Nanobody variants against a nuclear transport factor 2 family protein

The target is a nuclear transport factor 2 family protein from the leotiomyceta fungi. Its site combines a helix, strands and loops, including the end of the chain shown.

Target sequence: MSSSDGLVPVIIYLVGQSRVNDVVLADENTESFEHLAASFYSTLRPKIPEFFLEQGERTITQMWVEWDRGSADLLPQETEIVEGNFRAVLRILALRRGVDMIRVWLNEIE

Starting binder, a nanobody of 120 residues: QVQLQESGGGLVQPGGSLRLSCAASGFTLSDYNLYWVRQAPEKGLEWVSTIFKSEGKIYYKDSVKGRFTVSRDNAKNTLYLQMNSLKPEDAAQYYCAAQKGTSSLYIDYRGQGTQVTVSS

A model of the two together, with the target as the first chain:
Amino acid sequence: MSSSDGLVPVIIYLVGQSRVNDVVLADENTESFEHLAASFYSTLRPKIPEFFLEQGERTITQMWVEWDRGSADLLPQETEIVEGNFRAVLRILALRRGVDMIRVWLNEIE
Amino acid sequence: QVQLQESGGGLVQPGGSLRLSCAASGFTLSDYNLYWVRQAPEKGLEWVSTIFKSEGKIYYKDSVKGRFTVSRDNAKNTLYLQMNSLKPEDAAQYYCAAQKGTSSLYIDYRGQGTQVTVSS
Repeated sequence: MSSSDGLVPVIIYLVGQSRVNDVVLADENTESFEHLAASFYSTLRPKIPEFFLEQGERTITQMWVEWDRGSADLLPQETEIVEGNFRAVLRILALRRGVDMIRVWLNEIE
Repeated sequence: QVQLQESGGGLVQPGGSLRLSCAASGFTLSDYNLYWVRQAPEKGLEWVSTIFKSEGKIYYKDSVKGRFTVSRDNAKNTLYLQMNSLKPEDAAQYYCAAQKGTSSLYIDYRGQGTQVTVSS
């Protein structure tokens, strides 16, 4: 894939007993955390069991990188992706060639 | 010793009624979102009803609205499903389930189920 288009291959997964994961091309040029989260949800939604979708309107509200660390690694075990850091996180993911994973969480329904 | 135990299933004729119970031990039901789900032979799990922990909002699958009523007795730590006007398509193994939060696809507890049979 062309590195000039700003697309970063990454494995994403939704926490749970069901296997809900996919490989996505994350857009480094996305406008915001919310747009990035919405694109990930769109990819995962077809794999979410209907039961969990019937609980209410769903969105991704938290995203965490799980770094694939070595024994002498300077990286933290994980980093939360937020509006203030998402471009830097995506850049690091790209430099690491997509060996890391993104864990996502849904909104709580009341 | 943490468990959900369903009871109250049985054989009824079409139009009959049954009341299912789901007794919890080892945890407090009111801290959880609670569900009734059912499974007929060769079908997947089908959602029937929900009672949310927050305001206790109650939702039903359209095909059971007006016929089924869910309730919770916090003092007895028990969830109930009153099923009236039973139809052959309601025959299934009925399970109760408890979920602490909805931010993930994790169900914390599920019982072994109780069988409802509708003969006609």

Numbering runs sequentially along each chain, without an antibody numbering scheme. All structures and binding outcomes here are computed, and none is measured. Each candidate makes one change to the incumbent, the best binder so far. CDR1, CDR2 and CDR3 are the binder's variable loops.

1. Problem: True or false: changing Thr102 to Val in CDR3 favors binding. Solution: False; predicted binding is far worse. Threonine hydrogen-bonds to target Glu108 and the Ile109 backbone, while its own backbone bonds to target Arg58 and Glu108. Valine has a similar shape but yields no reliable pose, suggesting that the hydroxyl matters.

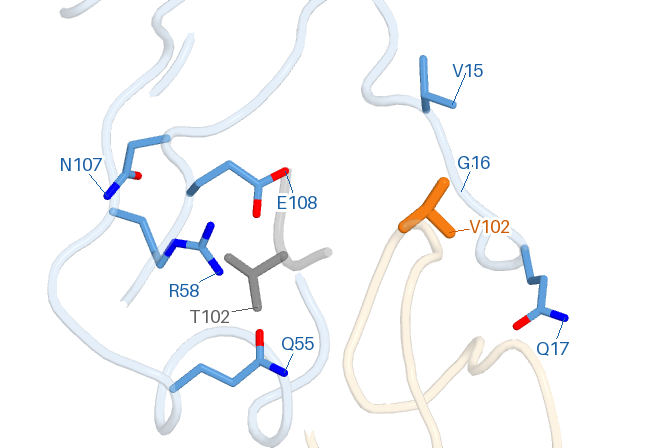
Thr102 to Val, overlaid on the earlier pose, with the old side chain gray, the new one orange and target residues, including Arg58 and Glu108, blue. Each close-up shows one of several predicted models, with close polar atoms joined by dashes; the text counts only contacts that most of the models share.

2. Problem: Is binding stronger or weaker with Ser104 to Val in CDR3? Solution: Much weaker, by prediction. Serine rests against target Val15 and Trp105, whereas the valine candidate cannot be placed with confidence. A branched, nonpolar side chain may fit this spot poorly.

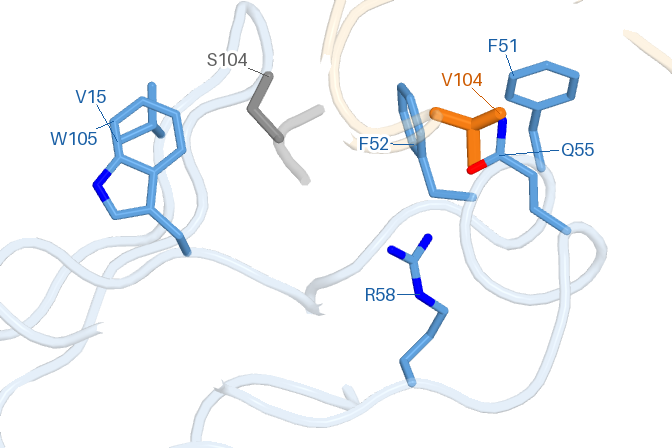
Ser104 to Val, overlaid on the earlier pose near target Val15 and Trp105.

3. Problem: Does Glu55 to Thr in CDR2 cost affinity? Solution: No, predicted affinity rises, and this candidate becomes the incumbent. Glutamate has no steady contact, and threonine only grazes target Glu110. Removing a negative charge near that acidic residue may relieve repulsion.

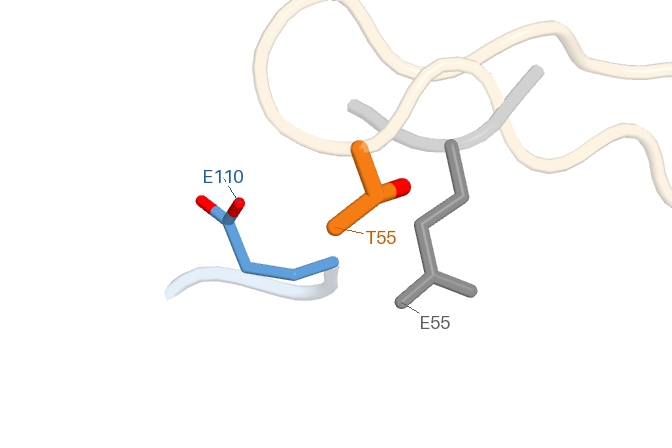
Glu55 to Thr, with target Glu110.

4. Problem: Good or bad for binding: Ile107 to Leu in CDR3? Solution: Very bad, as modelled. Isoleucine lies against target Phe51 and Phe52 on the helix, and its backbone hydrogen-bonds to target Gln17. Leucine is equally large but gives no dependable pose, so the position of the branch probably matters.

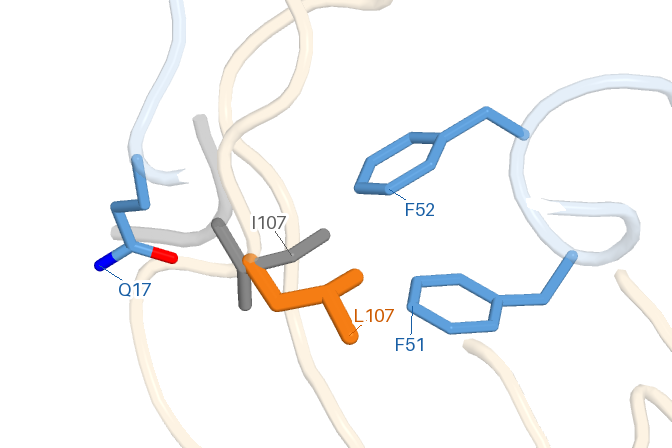
Ile107 to Leu, with target Gln17, Phe51 and Phe52.

5. Problem: Compared with the incumbent, does Gly101 to Tyr in CDR3 improve binding? Solution: Yes, computed binding improves, and the change is kept. Glycine scarcely reaches target Glu108, while tyrosine packs against it, and this added surface may explain the gain. Elsewhere, binder Trp47 picks up target Gln55, and binder Ile107 loses target Phe51.

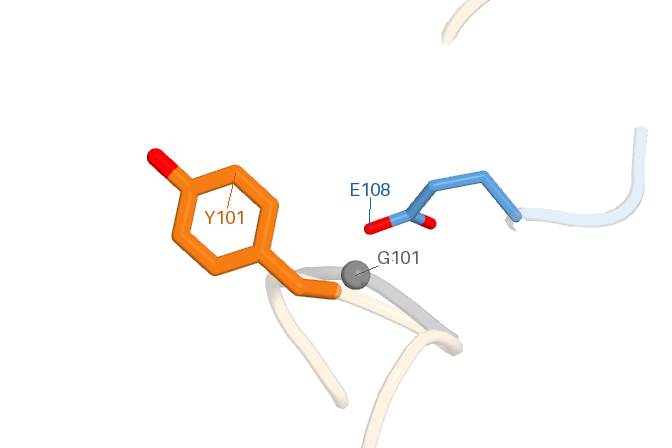
Gly101 to Tyr, with target Glu108.

6. Problem: With Ser103 to Arg in CDR3, would the binder hold on more firmly? Solution: No, it is expected to hold about as firmly, so the incumbent stays. Both residues contact target Trp105 and Glu108 and pair backbone to backbone with target Leu106. A backbone hydrogen bond to Glu108 replaces serine's side-chain bond, which may make this an even trade.

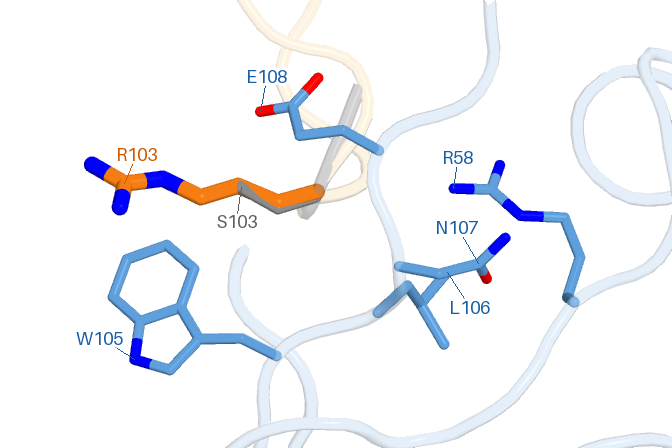
Ser103 to Arg, with target Trp105, Leu106 and Glu108.

7. Problem: True or false: Tyr106 to Arg in CDR3 favors binding. Solution: False; it is predicted to disfavor binding. Tyrosine lies against Gly16 and Gln17 in a target loop, which arginine only brushes. A flat ring seems to cover this stretch better than a flexible, charged chain.

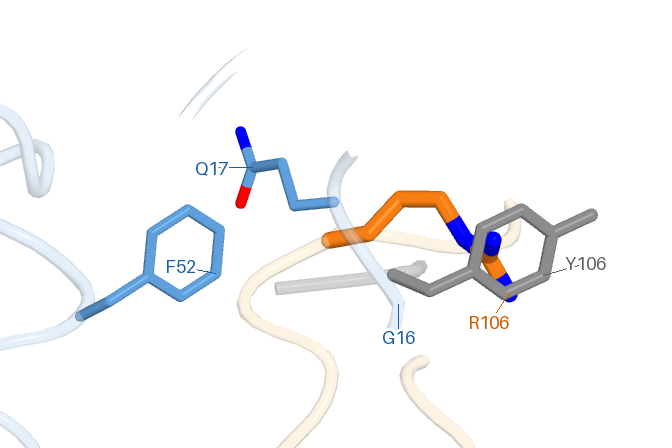
Tyr106 to Arg, with target Gly16 and Gln17.

8. Problem: Is binding stronger or weaker with binder Phe52 to Val in CDR2? Solution: Stronger, by prediction, making this the incumbent. Both side chains contact target Ile109 and Glu110, but their surroundings shift. Binder Thr50 and Tyr59 now pack against target Gln55, with Thr50 adding a hydrogen bond. Binder Tyr35 stops packing there, and binder Tyr101 and Ser103 stop packing against target Glu108. The smaller residue may let CDR2 settle closer.

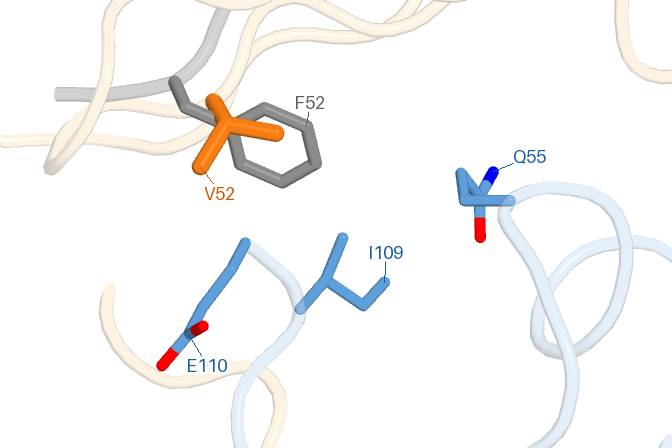
Binder Phe52 to Val, with target Gln55, Ile109 and Glu110.

9. Problem: Does the Ser104 to Ala candidate lose affinity? Solution: Yes, the predicted loss is large. Alanine gives up serine's contacts with target Val15 and Trp105 and merely skims Gly16 and Gln17. The neighbouring binder residues Ser103 and Leu105 lose their backbone bonds to target Leu106 and Val15, respectively. Since valine also fares badly, serine's hydroxyl may help shape the loop.

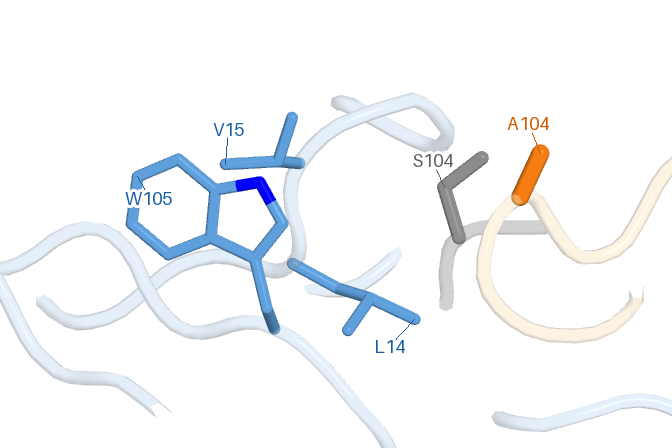
Ser104 to Ala, with target Leu14, Val15 and Trp105.

10. Problem: Good or bad for binding: Leu105 to Phe in CDR3? Solution: Bad, by a wide computed margin. Leucine sits among the hydrophobic target residues Leu14, Val20, Ile48 and Phe52. Phenylalanine keeps these and the backbone bond to target Val15, and also reaches target Leu106. The contacts do not explain the drop, though the ring may crowd the pocket.

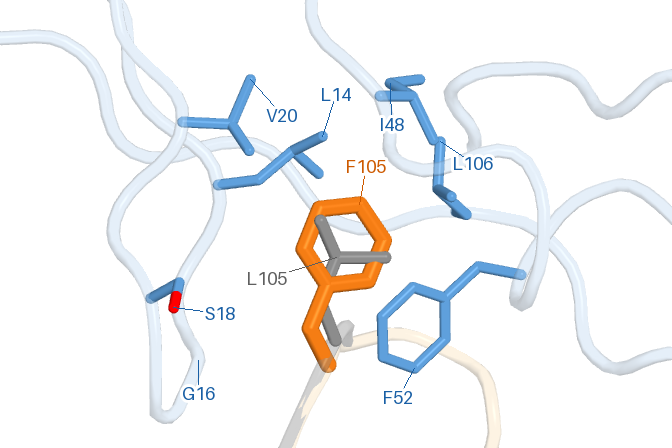
Leu105 to Phe, with target Leu14, Val20, Ile48, Phe52 and Leu106.

11. Problem: Does Tyr59 to Thr in CDR2 improve on the incumbent's binding? Solution: No, predicted binding declines. Tyrosine leans on target Gln55 and hydrogen-bonds to the target's Glu110 backbone. Threonine, probably too short, makes no lasting contact. Binder Trp47 and Thr50 also lose Gln55, although binder Tyr35 gains it.

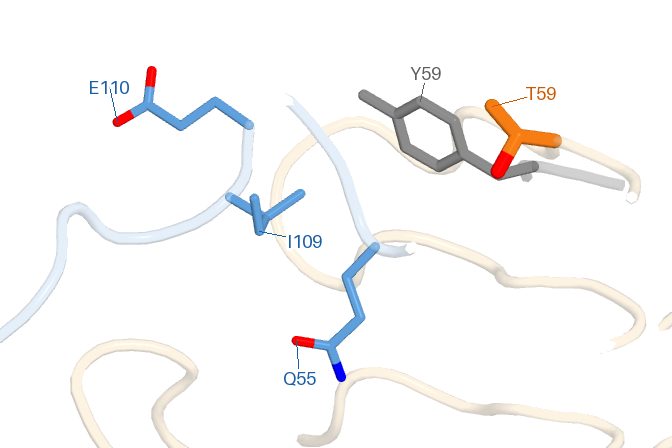
Tyr59 to Thr, with target Gln55, Ile109 and Glu110.

12. Problem: Would Leu105 to Tyr give the binder a firmer hold? Solution: No, the modelled hold is far less firm. Tyrosine adds hydrogen bonds to the backbone of target Ser18 and Val20, but loses leucine's contact with target Ile48 and its backbone pairing with Val15. Binder Ser104 also leaves Val15. As with phenylalanine, the ring may be too bulky.

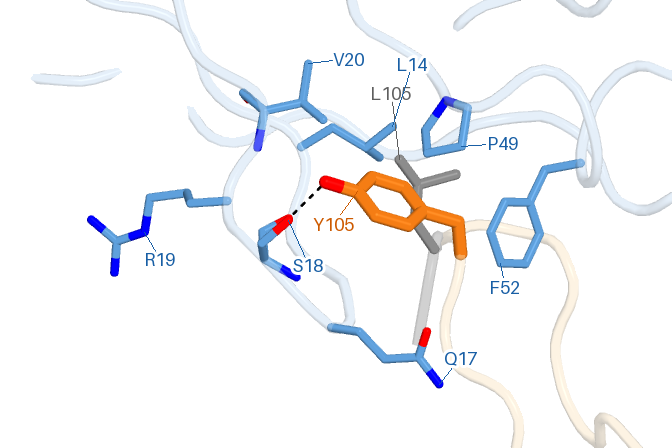
Leu105 to Tyr, with target Leu14, Ser18, Val20 and Phe52.

13. Problem: True or false: Tyr59 to Ser favors binding. Solution: False; computed binding is worse. Serine keeps neither of tyrosine's contacts with target Gln55 and Glu110. Binder Thr50 also loses Gln55, and binder Thr55 loses Glu110. Together with the threonine result, this suggests that a hydroxyl here needs the reach of the ring.

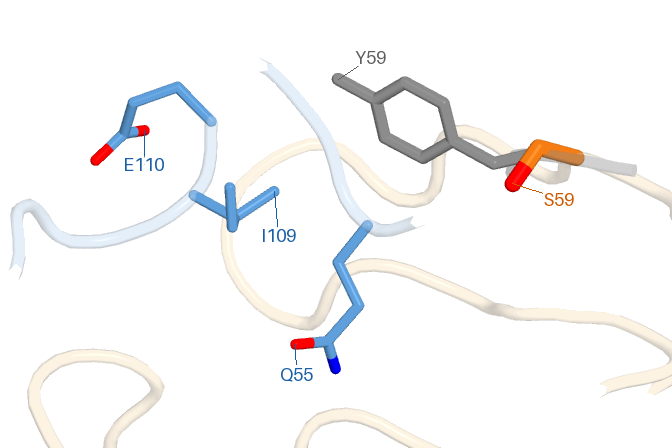
Tyr59 to Ser, with target Gln55, Ile109 and Glu110.

14. Problem: Is binding stronger or weaker with Thr102 to Asp? Solution: Far weaker, as predicted. Aspartate forms a salt bridge with target Arg58, but loses threonine's side-chain hydrogen bond to target Glu108 and places a negative charge beside that glutamate. The repulsion and lost bond probably outweigh the new attraction.

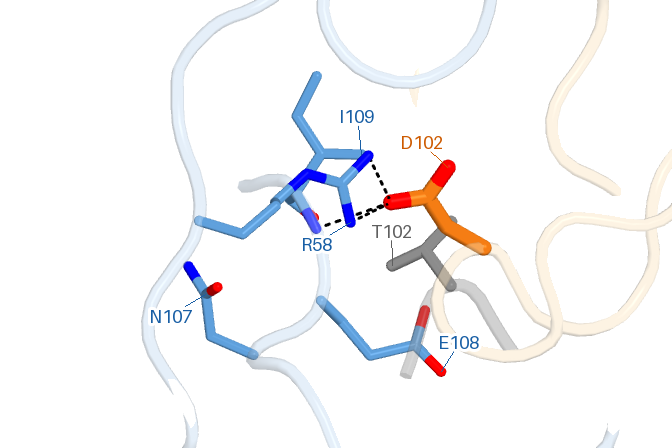
Thr102 to Asp, with target Arg58, Glu108 and Ile109.

15. Problem: Does Ile107 to Phe cost affinity? Solution: Yes, predicted affinity falls sharply. Phenylalanine still meets target Phe51 and Phe52, but the backbone bond to target Gln17 disappears. Binder Ser103 also loses target Trp105 and Leu106, suggesting that the larger side chain displaces CDR3.

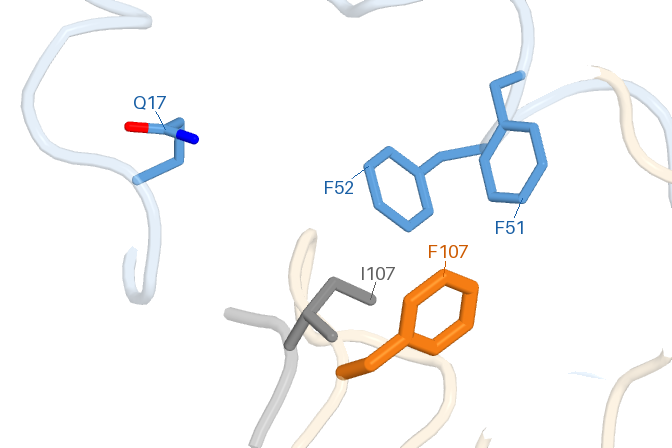
Ile107 to Phe, with target Gln17, Phe51 and Phe52.

16. Problem: Good or bad for binding: Ser103 to Met? Solution: Very bad, by prediction. Serine touches target Trp105 and pairs with the backbone of target Leu106, while methionine leaves the binder without a trustworthy pose. Size alone is an unlikely reason, since arginine is tolerated in an earlier incumbent. The contacts leave the difference unexplained.

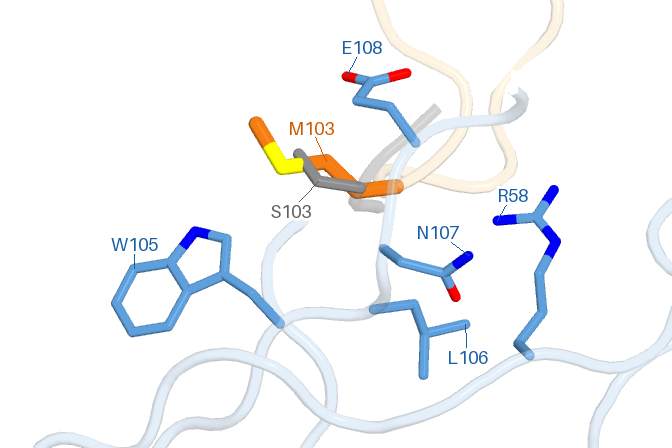
Ser103 to Met, with target Trp105, Leu106 and Glu108.

17. Problem: Relative to the incumbent, does Ile107 to Ser improve binding? Solution: No, modelled binding declines steeply. No reliable pose emerges. Small, polar serine presumably cannot replace isoleucine's hydrophobic contact with target Phe51 and Phe52.

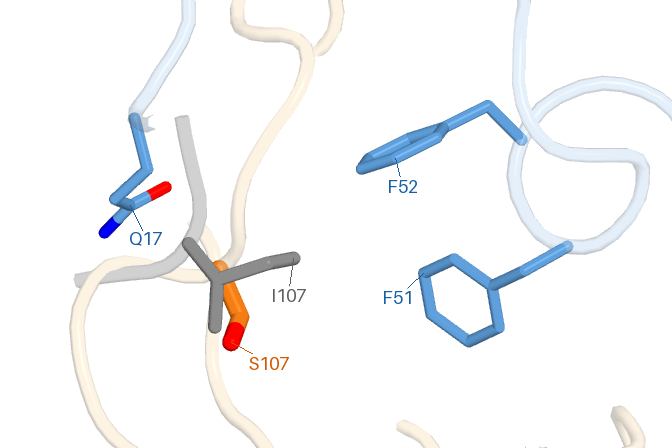
Ile107 to Ser, overlaid on the earlier pose near target Gln17, Phe51 and Phe52.

18. Problem: With Thr102 to Pro, would the binder hold on more firmly? Solution: No, it is expected to hold less firmly. Proline keeps the backbone bond to target Arg58 and rests against target Glu108 and Ile109, but no longer hydrogen-bonds to those two. Its lack of both a hydroxyl and a backbone NH is a likely cause. Why it costs less than valine is unclear.

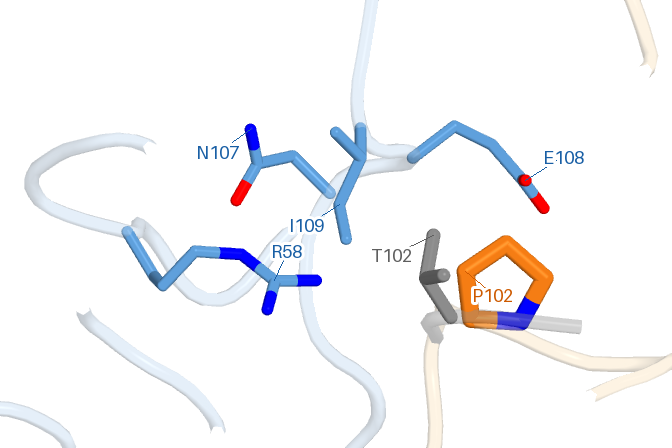
Thr102 to Pro, with target Arg58, Glu108 and Ile109.

The best design overall is candidate 8, which carries Glu55 to Thr, Gly101 to Tyr and Phe52 to Val. It is predicted to bind far better than the start, and its interface is modelled with confidence.

Final sequence: QVQLQESGGGLVQPGGSLRLSCAASGFTLSDYNLYWVRQAPEKGLEWVSTIVKSTGKIYYKDSVKGRFTVSRDNAKNTLYLQMNSLKPEDAAQYYCAAQKYTSSLYIDYRGQGTQVTVSS

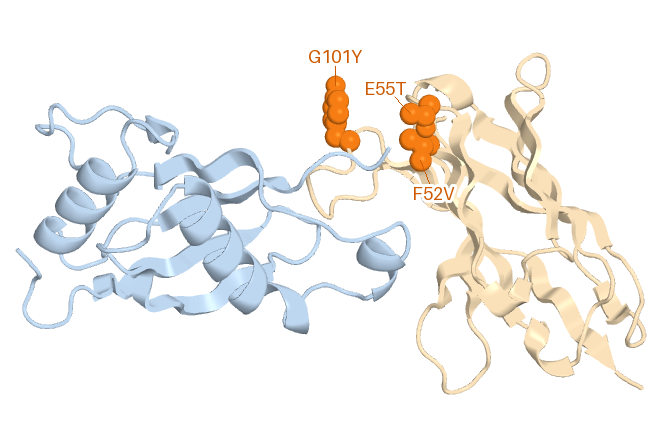
The whole final complex, with the target pale blue, the binder pale orange and the side chains that differ from the start as orange spheres.

The predictions favor an interface carried by binder positions 102 to 107 in CDR3. Position 102 prefers threonine, an uncharged hydrogen-bond donor for target Glu108 and the Ile109 backbone. Serines at 103 and 104 suit the stretch that pairs with the target's backbone, although arginine at 103 is tolerated in one setting. Leucine at 105 fits the hydrophobic pocket, tyrosine at 106 covers target Gly16 and Gln17, and isoleucine at 107 meets the two phenylalanines of the target helix.

Around this core, binder Tyr35, Val37 and Trp47 contact target Phe51, though no candidate varies them. Near the end of the target chain, the predictions favor a compact hydrophobic residue at binder position 52, threonine over glutamate at 55, and tyrosine's long reach at 59. They also prefer tyrosine to glycine at 101, although its packing does not persist in the final model.

The predictions argue against aspartate, valine or proline at binder position 102, methionine at 103, losing the hydroxyl at 104, aromatic rings at 105, arginine at 106 and short side chains at 59. At 107, larger, smaller and differently branched replacements all fare badly. In these models, an added contact or salt bridge in the core does not make up for disturbing its close fit and hydrogen bonds.